# Editing a minibinder against thioredoxin

The target is bacterial thioredoxin.

Target sequence: MIELTKENFEQEVHQSKGVTFVDFWSDGCVPCKQLMPDVHAMAERHAGKAKFCSFNIDGARRVAMKEQVLGLPTMLIYIDGERKDSVTGSDLTINQIEEMVKKYI

Starting binder sequence: NSYKFSLKAFDKLIERFEKIVEKLNEENKREFEEIFKIARKYSSEEIFKVLVYSQYFFSTDEEEARMRIPLLEKFLKKFIERKKKKNQ

Computed backbone of the complex, before any changes:
């Protein structure tokens, strides 16, 4: 997965063509970190079908809020750099995340 | 890892956020106080879940507060509109 920063977010997400997936997380978000192994495995299963990214919001909350992220965990789908779909919640499961991804690949 | 909803848990969560926003300038603090007043008025599990999910975005930074306020206001406005439509 590509590690996003506040410095590369525009280039890697908004200037990208095709399907881009972003996993928004923070060091203090236990459910985010519990999902991460499954999200990485999902990204491997679909390698080449979408661009899979992760974004740690610590020190970059303003970037996440500019993307309309209300809370964590949050997964976003972008199509040709435009926000298309999202799932959010501390009870979010990998099945829900992957079902969202499959809609666009 | 998820918070269980109760009126007591709801109140404690808002009190924790109030401690954070207390350190903001008067304008931002007042806007959050209005948000929390509305949240308490309805005291719903739906509002509780959003506050739980959003905890990672509460800070004492004034610009972050300015960005956060409209997101919460938009959510609450939509929630209230749904409640009003059910009464029509």
């Amino acid at each position: 997965m590509i590690e996003l920063t506040k410095e590369n977010f525009e280039q890697e997400v908004h200037q990208s063509k095709g399907v881009t997936f972003v996993d928004f997380w923070s060091d203090g978000c236990v459910p985010c970190k519990q999902l991460m192994p499954d999200v990485h495995a999902m990204a491997e299963r679909h390698a080449g079908k979408a661009k899979f990214c992760s974004f740690n919001i610590d020190g970059a909350r303003r970037v996440a809020m500019k993307e309309q992220v209300l809370g964590l965990p949050t997964m976003l789908i972008y199509i040709d750099g435009e926000r298309k779909d999202s799932v959010t919640g501390s009870d979010l499961t990998i099945n829900q995340i992957e079902e969202m991804v499959k809609k666009y690949i | 890892n998820s918070y269980k909803f109760s009126l007591k848990a709801f109140d404690k969560l808002i009190e924790r956020f109030e401690k954070i926003v207390e350190k903001l300038n008067e304008e931002n603090k007042r806007e959050f106080e209005e948000i929390f007043k509305i949240a308490r008025k309805y005291s719903s599990e739906e509002i509780f879940k959003v506050l739980v999910y959003s905890q990672y975005f509460f800070s004492t930074d004034e610009e972050e507060a300015r960005m956060r306020i409209p997101l919460l206001e938009k959510f609450l406005k939509k929630f209230i509109e749904r409640k009003k439509k059910k009464n029509q």

All structures and binding changes described here are computed predictions, and none has been confirmed by measurement.

## Step 1: D61→A

Q: Against the starting design, which is the first baseline, is D61→A predicted to be better, worse or a tie?

A: Worse, by a wide margin. Binder D61 sits in a loop and forms a salt bridge with target R62. Alanine has no charge to pair with the arginine, and the variant has no reliable docked position. This suggests that the bridge helps anchor the binder. D61 stays.

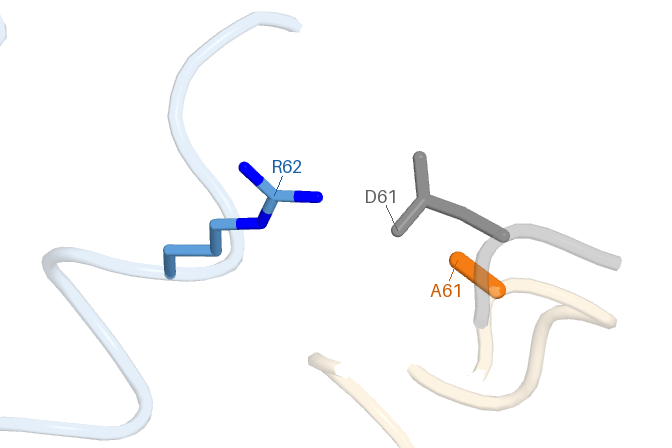
Binder edit D61→A beside target R62, with the old side chain in gray, the new one in orange and the target in blue. Here and below, any dashes link polar atoms that lie close in one sampled model; the discussion ignores those that don't recur across predictions.

## Step 2: E64→Q/L72→Y

Q: Assume E64→Q/L72→Y is introduced. Is binding predicted to drop?

A: Yes, it is predicted to drop. In helix 4, binder E64 lies against target R61 and M65, forming a salt bridge with R61, while binder L72 touches target L70. The variant's placement is uncertain. Either the lost charge or the bulkier tyrosine could be responsible, and neither edit is kept.

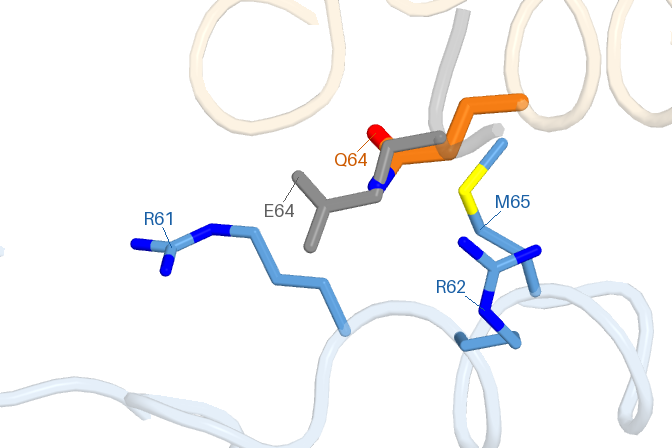
Binder edit E64→Q with target R61, R62 and M65.

## Step 3: Y53→G

Q: In the model, does Y53→G tighten or loosen the complex?

A: It tightens the modelled complex. Binder Y53, in helix 3, rests against target G71, T88 and G89. Glycine gives up those contacts but keeps the backbone hydrogen bond with target L72, and binder Y56 gains contact with target G28. Removing the ring may let the helix settle more comfortably against the target's backbone. This variant becomes the baseline.

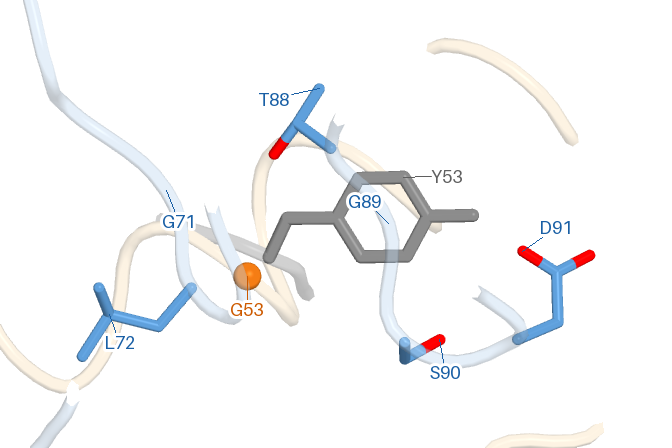
Binder edit Y53→G with target G71, L72 and T88 through D91.

## Step 4: G53→I/M67→W

Q: Which way does predicted affinity move with G53→I/M67→W?

A: Sharply downward. Binder I53 keeps the backbone hydrogen bond and adds contacts with target G71, L72, G89 and S90. In helix 4, binder M67 touches target R62, M65 and K66, whereas tryptophan loses R62. Crowding at 53 and a poorer fit at 67 are both plausible causes. The baseline stands.

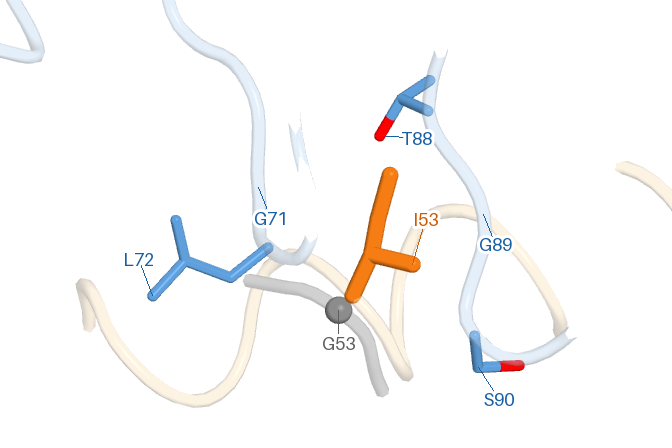
Binder edit G53→I with target G71, L72, T88, G89 and S90.

## Step 5: L71→W

Q: Which tag fits the prediction for L71→W: better, worse or tie?

A: Worse. Binder L71, in helix 4, nestles against target M65 and Q68. Tryptophan trades both for target L70. The broad, rigid ring apparently fits this spot less well than leucine, although both are hydrophobic. L71 stays.

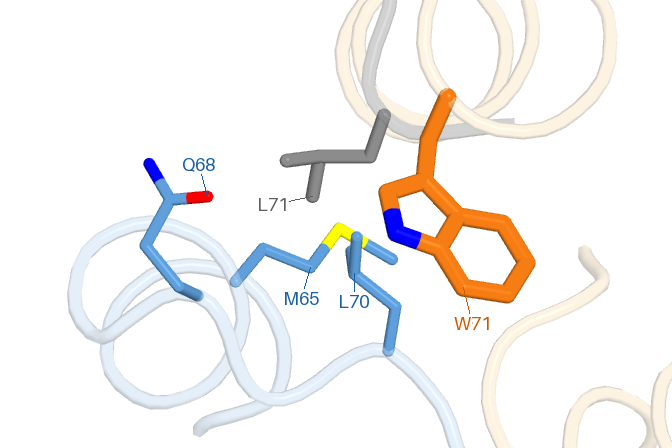
Binder edit L71→W with target M65, Q68 and L70.

## Step 6: Y56→V

Q: Suppose Y56→V is made. Is binding expected to weaken?

A: Yes, it is expected to weaken greatly. Binder Y56, in helix 3, covers target G28, C29 and L72. With valine, the model finds no dependable arrangement for the complex. A short, branched side chain probably cannot span the surface that the ring covers. The edit is discarded.

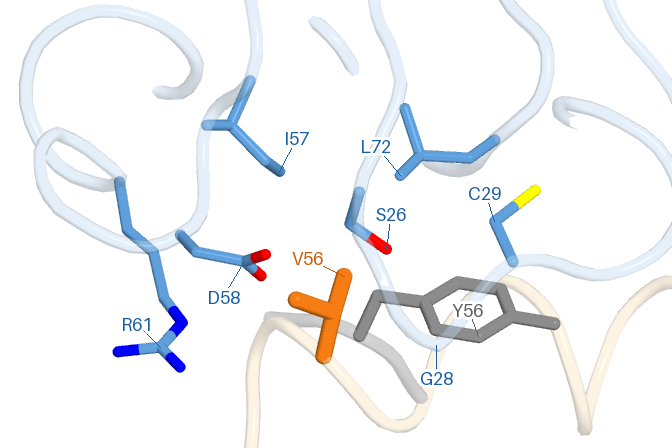
Binder edit Y56→V among target residues including G28, C29, I57, R61 and L72.

## Step 7: E63→Q/L72→F

Q: Does E63→Q/L72→F make the computed complex tighter or looser?

A: Much looser, in the model. In helix 4 of the baseline, binder E63 leans on target R62 and pairs with its charge, and binder L72 meets target L70. The variant cannot be placed reliably. Losing the acid may matter, as may the larger ring at 72. Both edits are dropped.

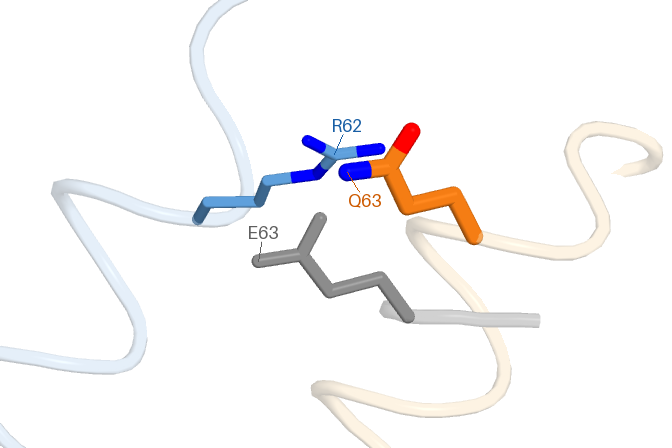
Binder edit E63→Q near target R62, with the variant laid onto the baseline's pose.

## Step 8: S59→P/L72→E

Q: Where does S59→P/L72→E take the predicted affinity?

A: Downward. Binder loop position 59 only grazes target R61 with either residue, and binder E72 still touches target L70. Elsewhere, binder Y56 gains target P31, and binder F58 makes a backbone hydrogen bond to target R61. However, binder D61 loses its bridge to target R62, and binder R68 leaves target M65. These losses, or a charge placed against leucine, may outweigh the gains. The baseline is unchanged.

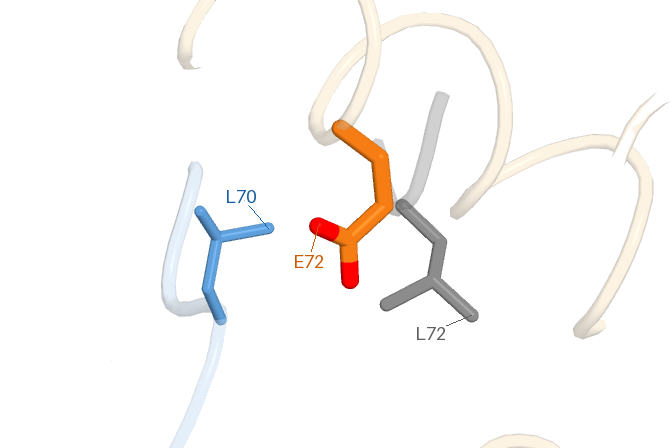
Binder edit L72→E beside target L70.

## Step 9: Y56→G/E64→W

Q: Better, worse or tie: what is predicted for Y56→G/E64→W?

A: Far worse. The binder loses both the ring that covers target G28, C29 and L72 and the acid that pairs with target R61. No trustworthy docking emerges. The result agrees with step 6 on Y56, but the cost cannot be divided between the edits. Neither carries forward.

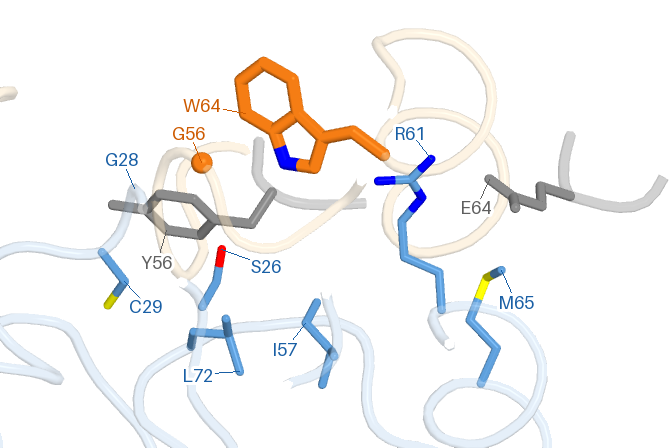
Binder edits Y56→G/E64→W laid onto the baseline's pose, near target G28, C29, R61, M65 and L72.

## Step 10: G53→S/E64→S

Q: Assume the binder carries G53→S/E64→S. Does predicted binding fall?

A: Yes, a large fall is predicted. Binder S53 retains the backbone bond to target L72 and touches target G71. Binder E64 lies along target R61, R62 and M65, but serine only brushes the latter two and cannot form the salt bridge to R61. That loss is a likely cause, though S53 may contribute. The baseline holds.

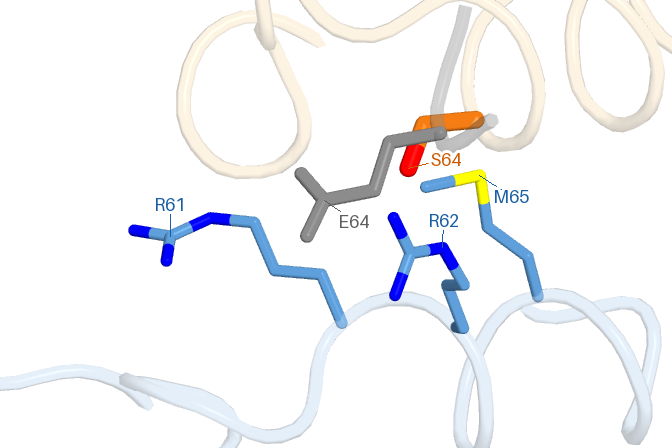
Binder edit E64→S with target R61, R62 and M65.

## Step 11: E63→P/L71→V

Q: In the model, does E63→P/L71→V tighten or loosen the binder's hold?

A: It loosens the modelled hold considerably. Proline removes the charge that binder E63 offers target R62 and may distort helix 4. Valine has less reach than binder L71, which meets target M65 and Q68. The variant's position is unresolved, so both explanations are tentative. The edits are set aside.

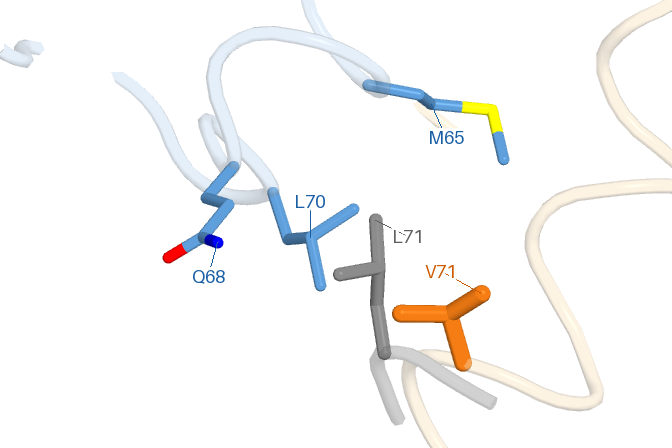
Binder edit L71→V with target M65, Q68 and L70.

## Step 12: G53→P/S54→A

Q: In which direction does computed affinity move with G53→P/S54→A?

A: Steeply downward. Binder P53 keeps the backbone bond and presses on target G71, L72, T88 and G89. Binder position 54 skims target L70 and G71 either way, while binder L71 loses target Q68. Proline may strain helix 3 or crowd the target, though its effect is not isolated. G53 and S54 remain.

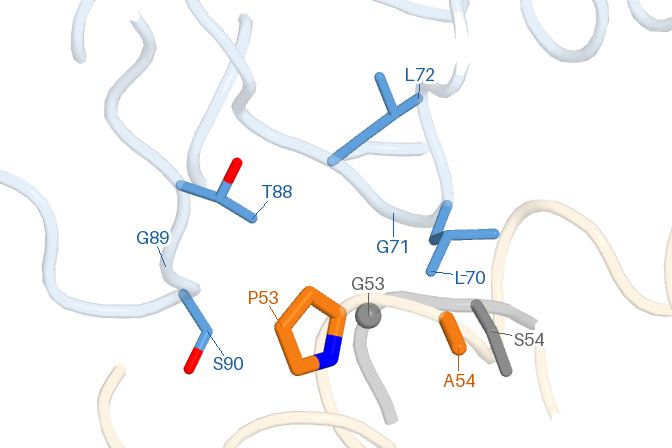
Binder edits G53→P/S54→A with target L70 through L72 and T88 through S90.

## Step 13: E63→W/E64→W

Q: Does the model tag E63→W/E64→W as better, worse or a tie?

A: Much worse. Binder E63 and E64 form salt bridges with target R62 and R61, respectively. With tryptophans there, the binder has no convincing placement. Bulky neutral rings seem a poor substitute for acids facing these arginines. The baseline keeps both glutamates.

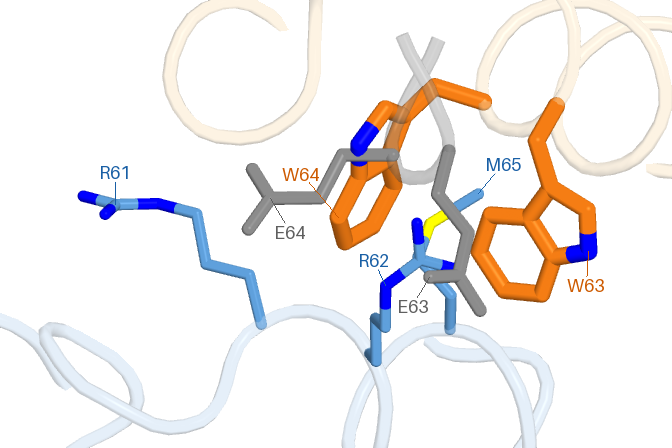
Binder edits E63→W/E64→W with target R61, R62 and M65.

## Step 14: G53→Y/Y56→T

Q: If G53→Y/Y56→T is introduced, is binding predicted to drop?

A: Yes, the predicted drop is large. Binder Y53 keeps the backbone bond and contacts target L70, G71, L72 and G89, while binder T56 retains target L72 but loses G28 and C29. Binder F57, E64 and R68 also lose packing against target L72, R61 and M65, respectively. Steps 3 and 6 suggest that both edits hurt. Neither is retained.

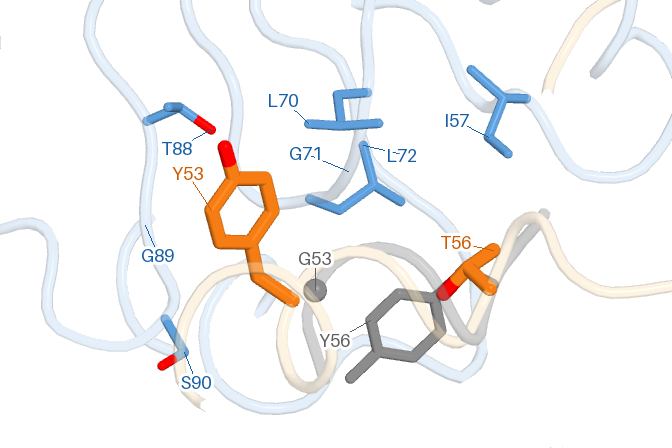
Binder edits G53→Y/Y56→T with target I57, L70 through L72 and T88 through S90.

## Step 15: F57→M/R68→L

Q: Does F57→M/R68→L tighten or loosen the modelled complex?

A: It is predicted to tighten it. Binder F57, in helix 3, touches target I57, R61, A64, M65 and V69 through L72; methionine keeps only I57, M65, L70 and G71. In helix 4, binder L68 retains target M65 but loses L70, whose backbone gains a hydrogen bond from binder S54.

Flexible methionine may fit this largely nonpolar patch more easily, and leucine removes a positive charge near a basic target helix. Neither edit can be credited alone. Both enter the baseline.

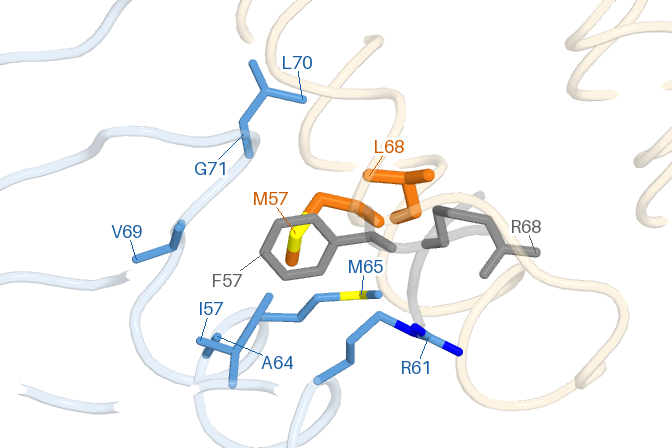
Binder edits F57→M/R68→L with target I57, R61, A64, M65 and V69 through G71.

## Step 16: K12→E/E34→K

Q: Which way does K12→E/E34→K shift the expected affinity?

A: Upward. Binder positions 12, in helix 1, and 34, in helix 2, have no lasting target contact before or after. Binder S54 exchanges its hydrogen bond to target L70 for packing against it, and binder M57 loses target G71. These contacts do not explain the gain. The variant is the new baseline.

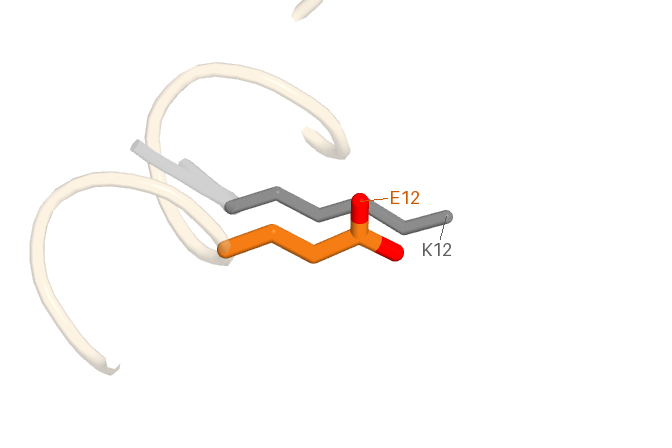
Binder edit K12→E, with no target residue near enough to draw.

## Step 17: M57→Y/M67→K

Q: Is the prediction for M57→Y/M67→K better, worse or a tie?

A: Far worse. Binder Y57 keeps target I57 and M65, adds R61, A64, V69 and L70, and hydrogen-bonds to the V69 backbone. Binder K67 keeps target R62 and M65 but loses K66, and binder F75 parts from target L70. Lysine may be repelled by its basic neighbours, or tyrosine may be too bulky. Both methionines stay.

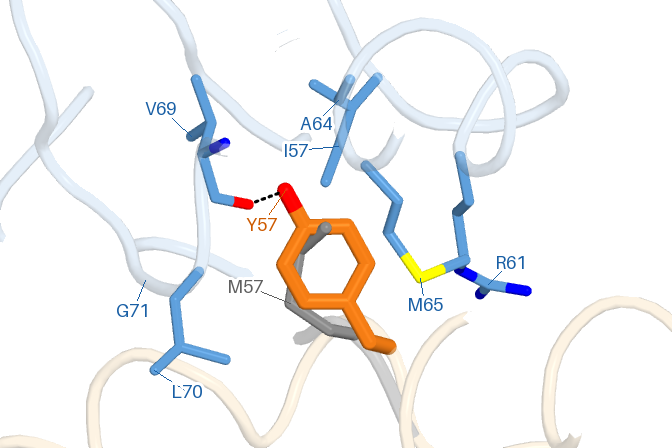
Binder edit M57→Y with target I57, R61, A64, M65 and V69 through G71.

## Step 18: D61→Q/L71→F

Q: Assume D61→Q/L71→F is made. Is binding expected to decline?

A: Yes, a steep decline is expected. Binder Q61 loses the bridge to target R62, and binder F71 keeps target L70 but gives up M65 and Q68. Binder M57 gains target L70 as binder V50 and S54 lose it, and the bridge from binder K49 to target D91 disappears. The pattern echoes steps 1 and 5, so both edits may contribute. The baseline stands.

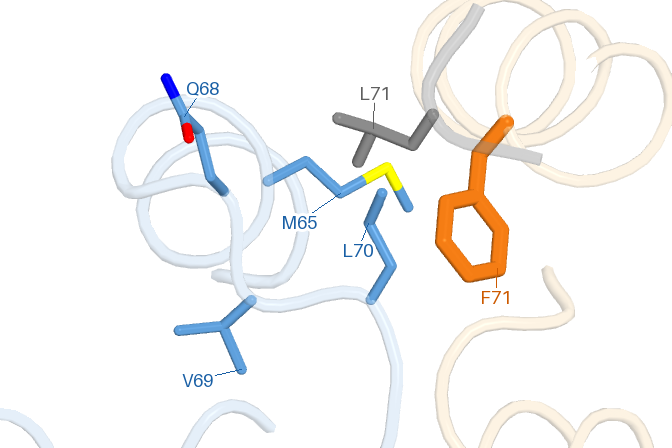
Binder edit L71→F with target M65, Q68, V69 and L70.

## Step 19: Q55→E

Q: In the computation, does Q55→E tighten or loosen the complex?

A: It loosens the computed complex. Binder position 55, in helix 3, makes no consistent target contact with either residue. Binder Y3 gains target P31 and binder K49 gains backbone hydrogen bonding with target S90, while binder E64 and L72 lose packing against target M65 and L70, respectively. The effect appears indirect, and its cause is unclear. Q55 stays.

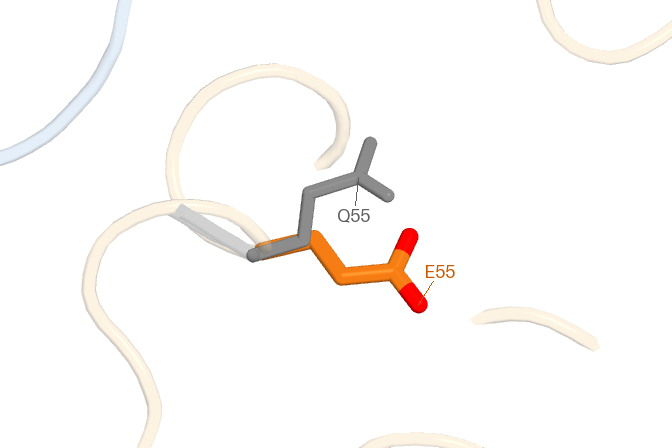
Binder edit Q55→E, with no target residue within drawing range.

## The resulting design

The best design is the baseline from step 16, carrying K12→E/E34→K/Y53→G/F57→M/R68→L. It is predicted to bind far better than the start, and its interface is modelled with confidence.

Final binder sequence: NSYKFSLKAFDELIERFEKIVEKLNEENKREFEKIFKIARKYSSEEIFKVLVGSQYMFSTDEEEARMLIPLLEKFLKKFIERKKKKNQ

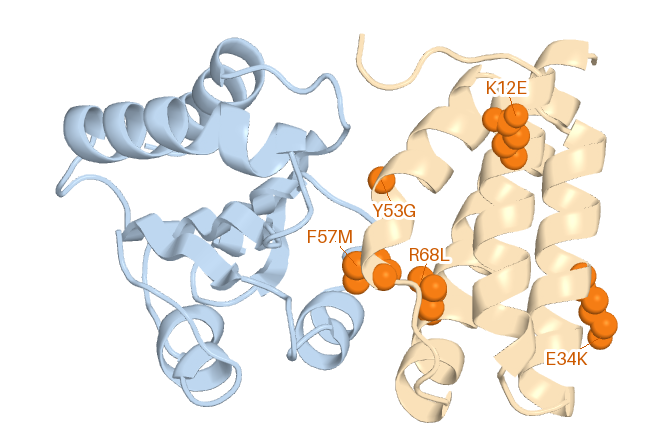
The whole final complex, with the target in pale blue, the binder in pale orange and the side chains that differ from the start as orange spheres.

## What this target wants from a binder

The predictions favor acidic side chains facing target R61 and R62, supplied by binder D61, E63 and E64. Every variant that removes one fares worse, though only D61 is tested alone.

In binder helix 3, they favor glycine at 53, where the backbone bonds to target L72, and tyrosine at 56 to cover target G28, C29 and L72. Around target I57, M65 and L70, they favor nonaromatic hydrophobic side chains: binder M57 and L68, which arrive together, alongside M67, L71 and L72. The final model also pairs binder K49 with target D91, binder K74 with target Q68, and binder V50, S54 and F75 with target L70, although no step isolates their value.

The predictions argue against adding a side chain at binder 53, shrinking 56, neutralizing the interface acids or placing an aromatic ring at 71. Lysine or tryptophan at 67 and proline near the interface are also suspect, on the weaker evidence of paired edits. Extra contacts alone are a poor guide here, as predicted binding seems to depend more on matching the target's charge and shape.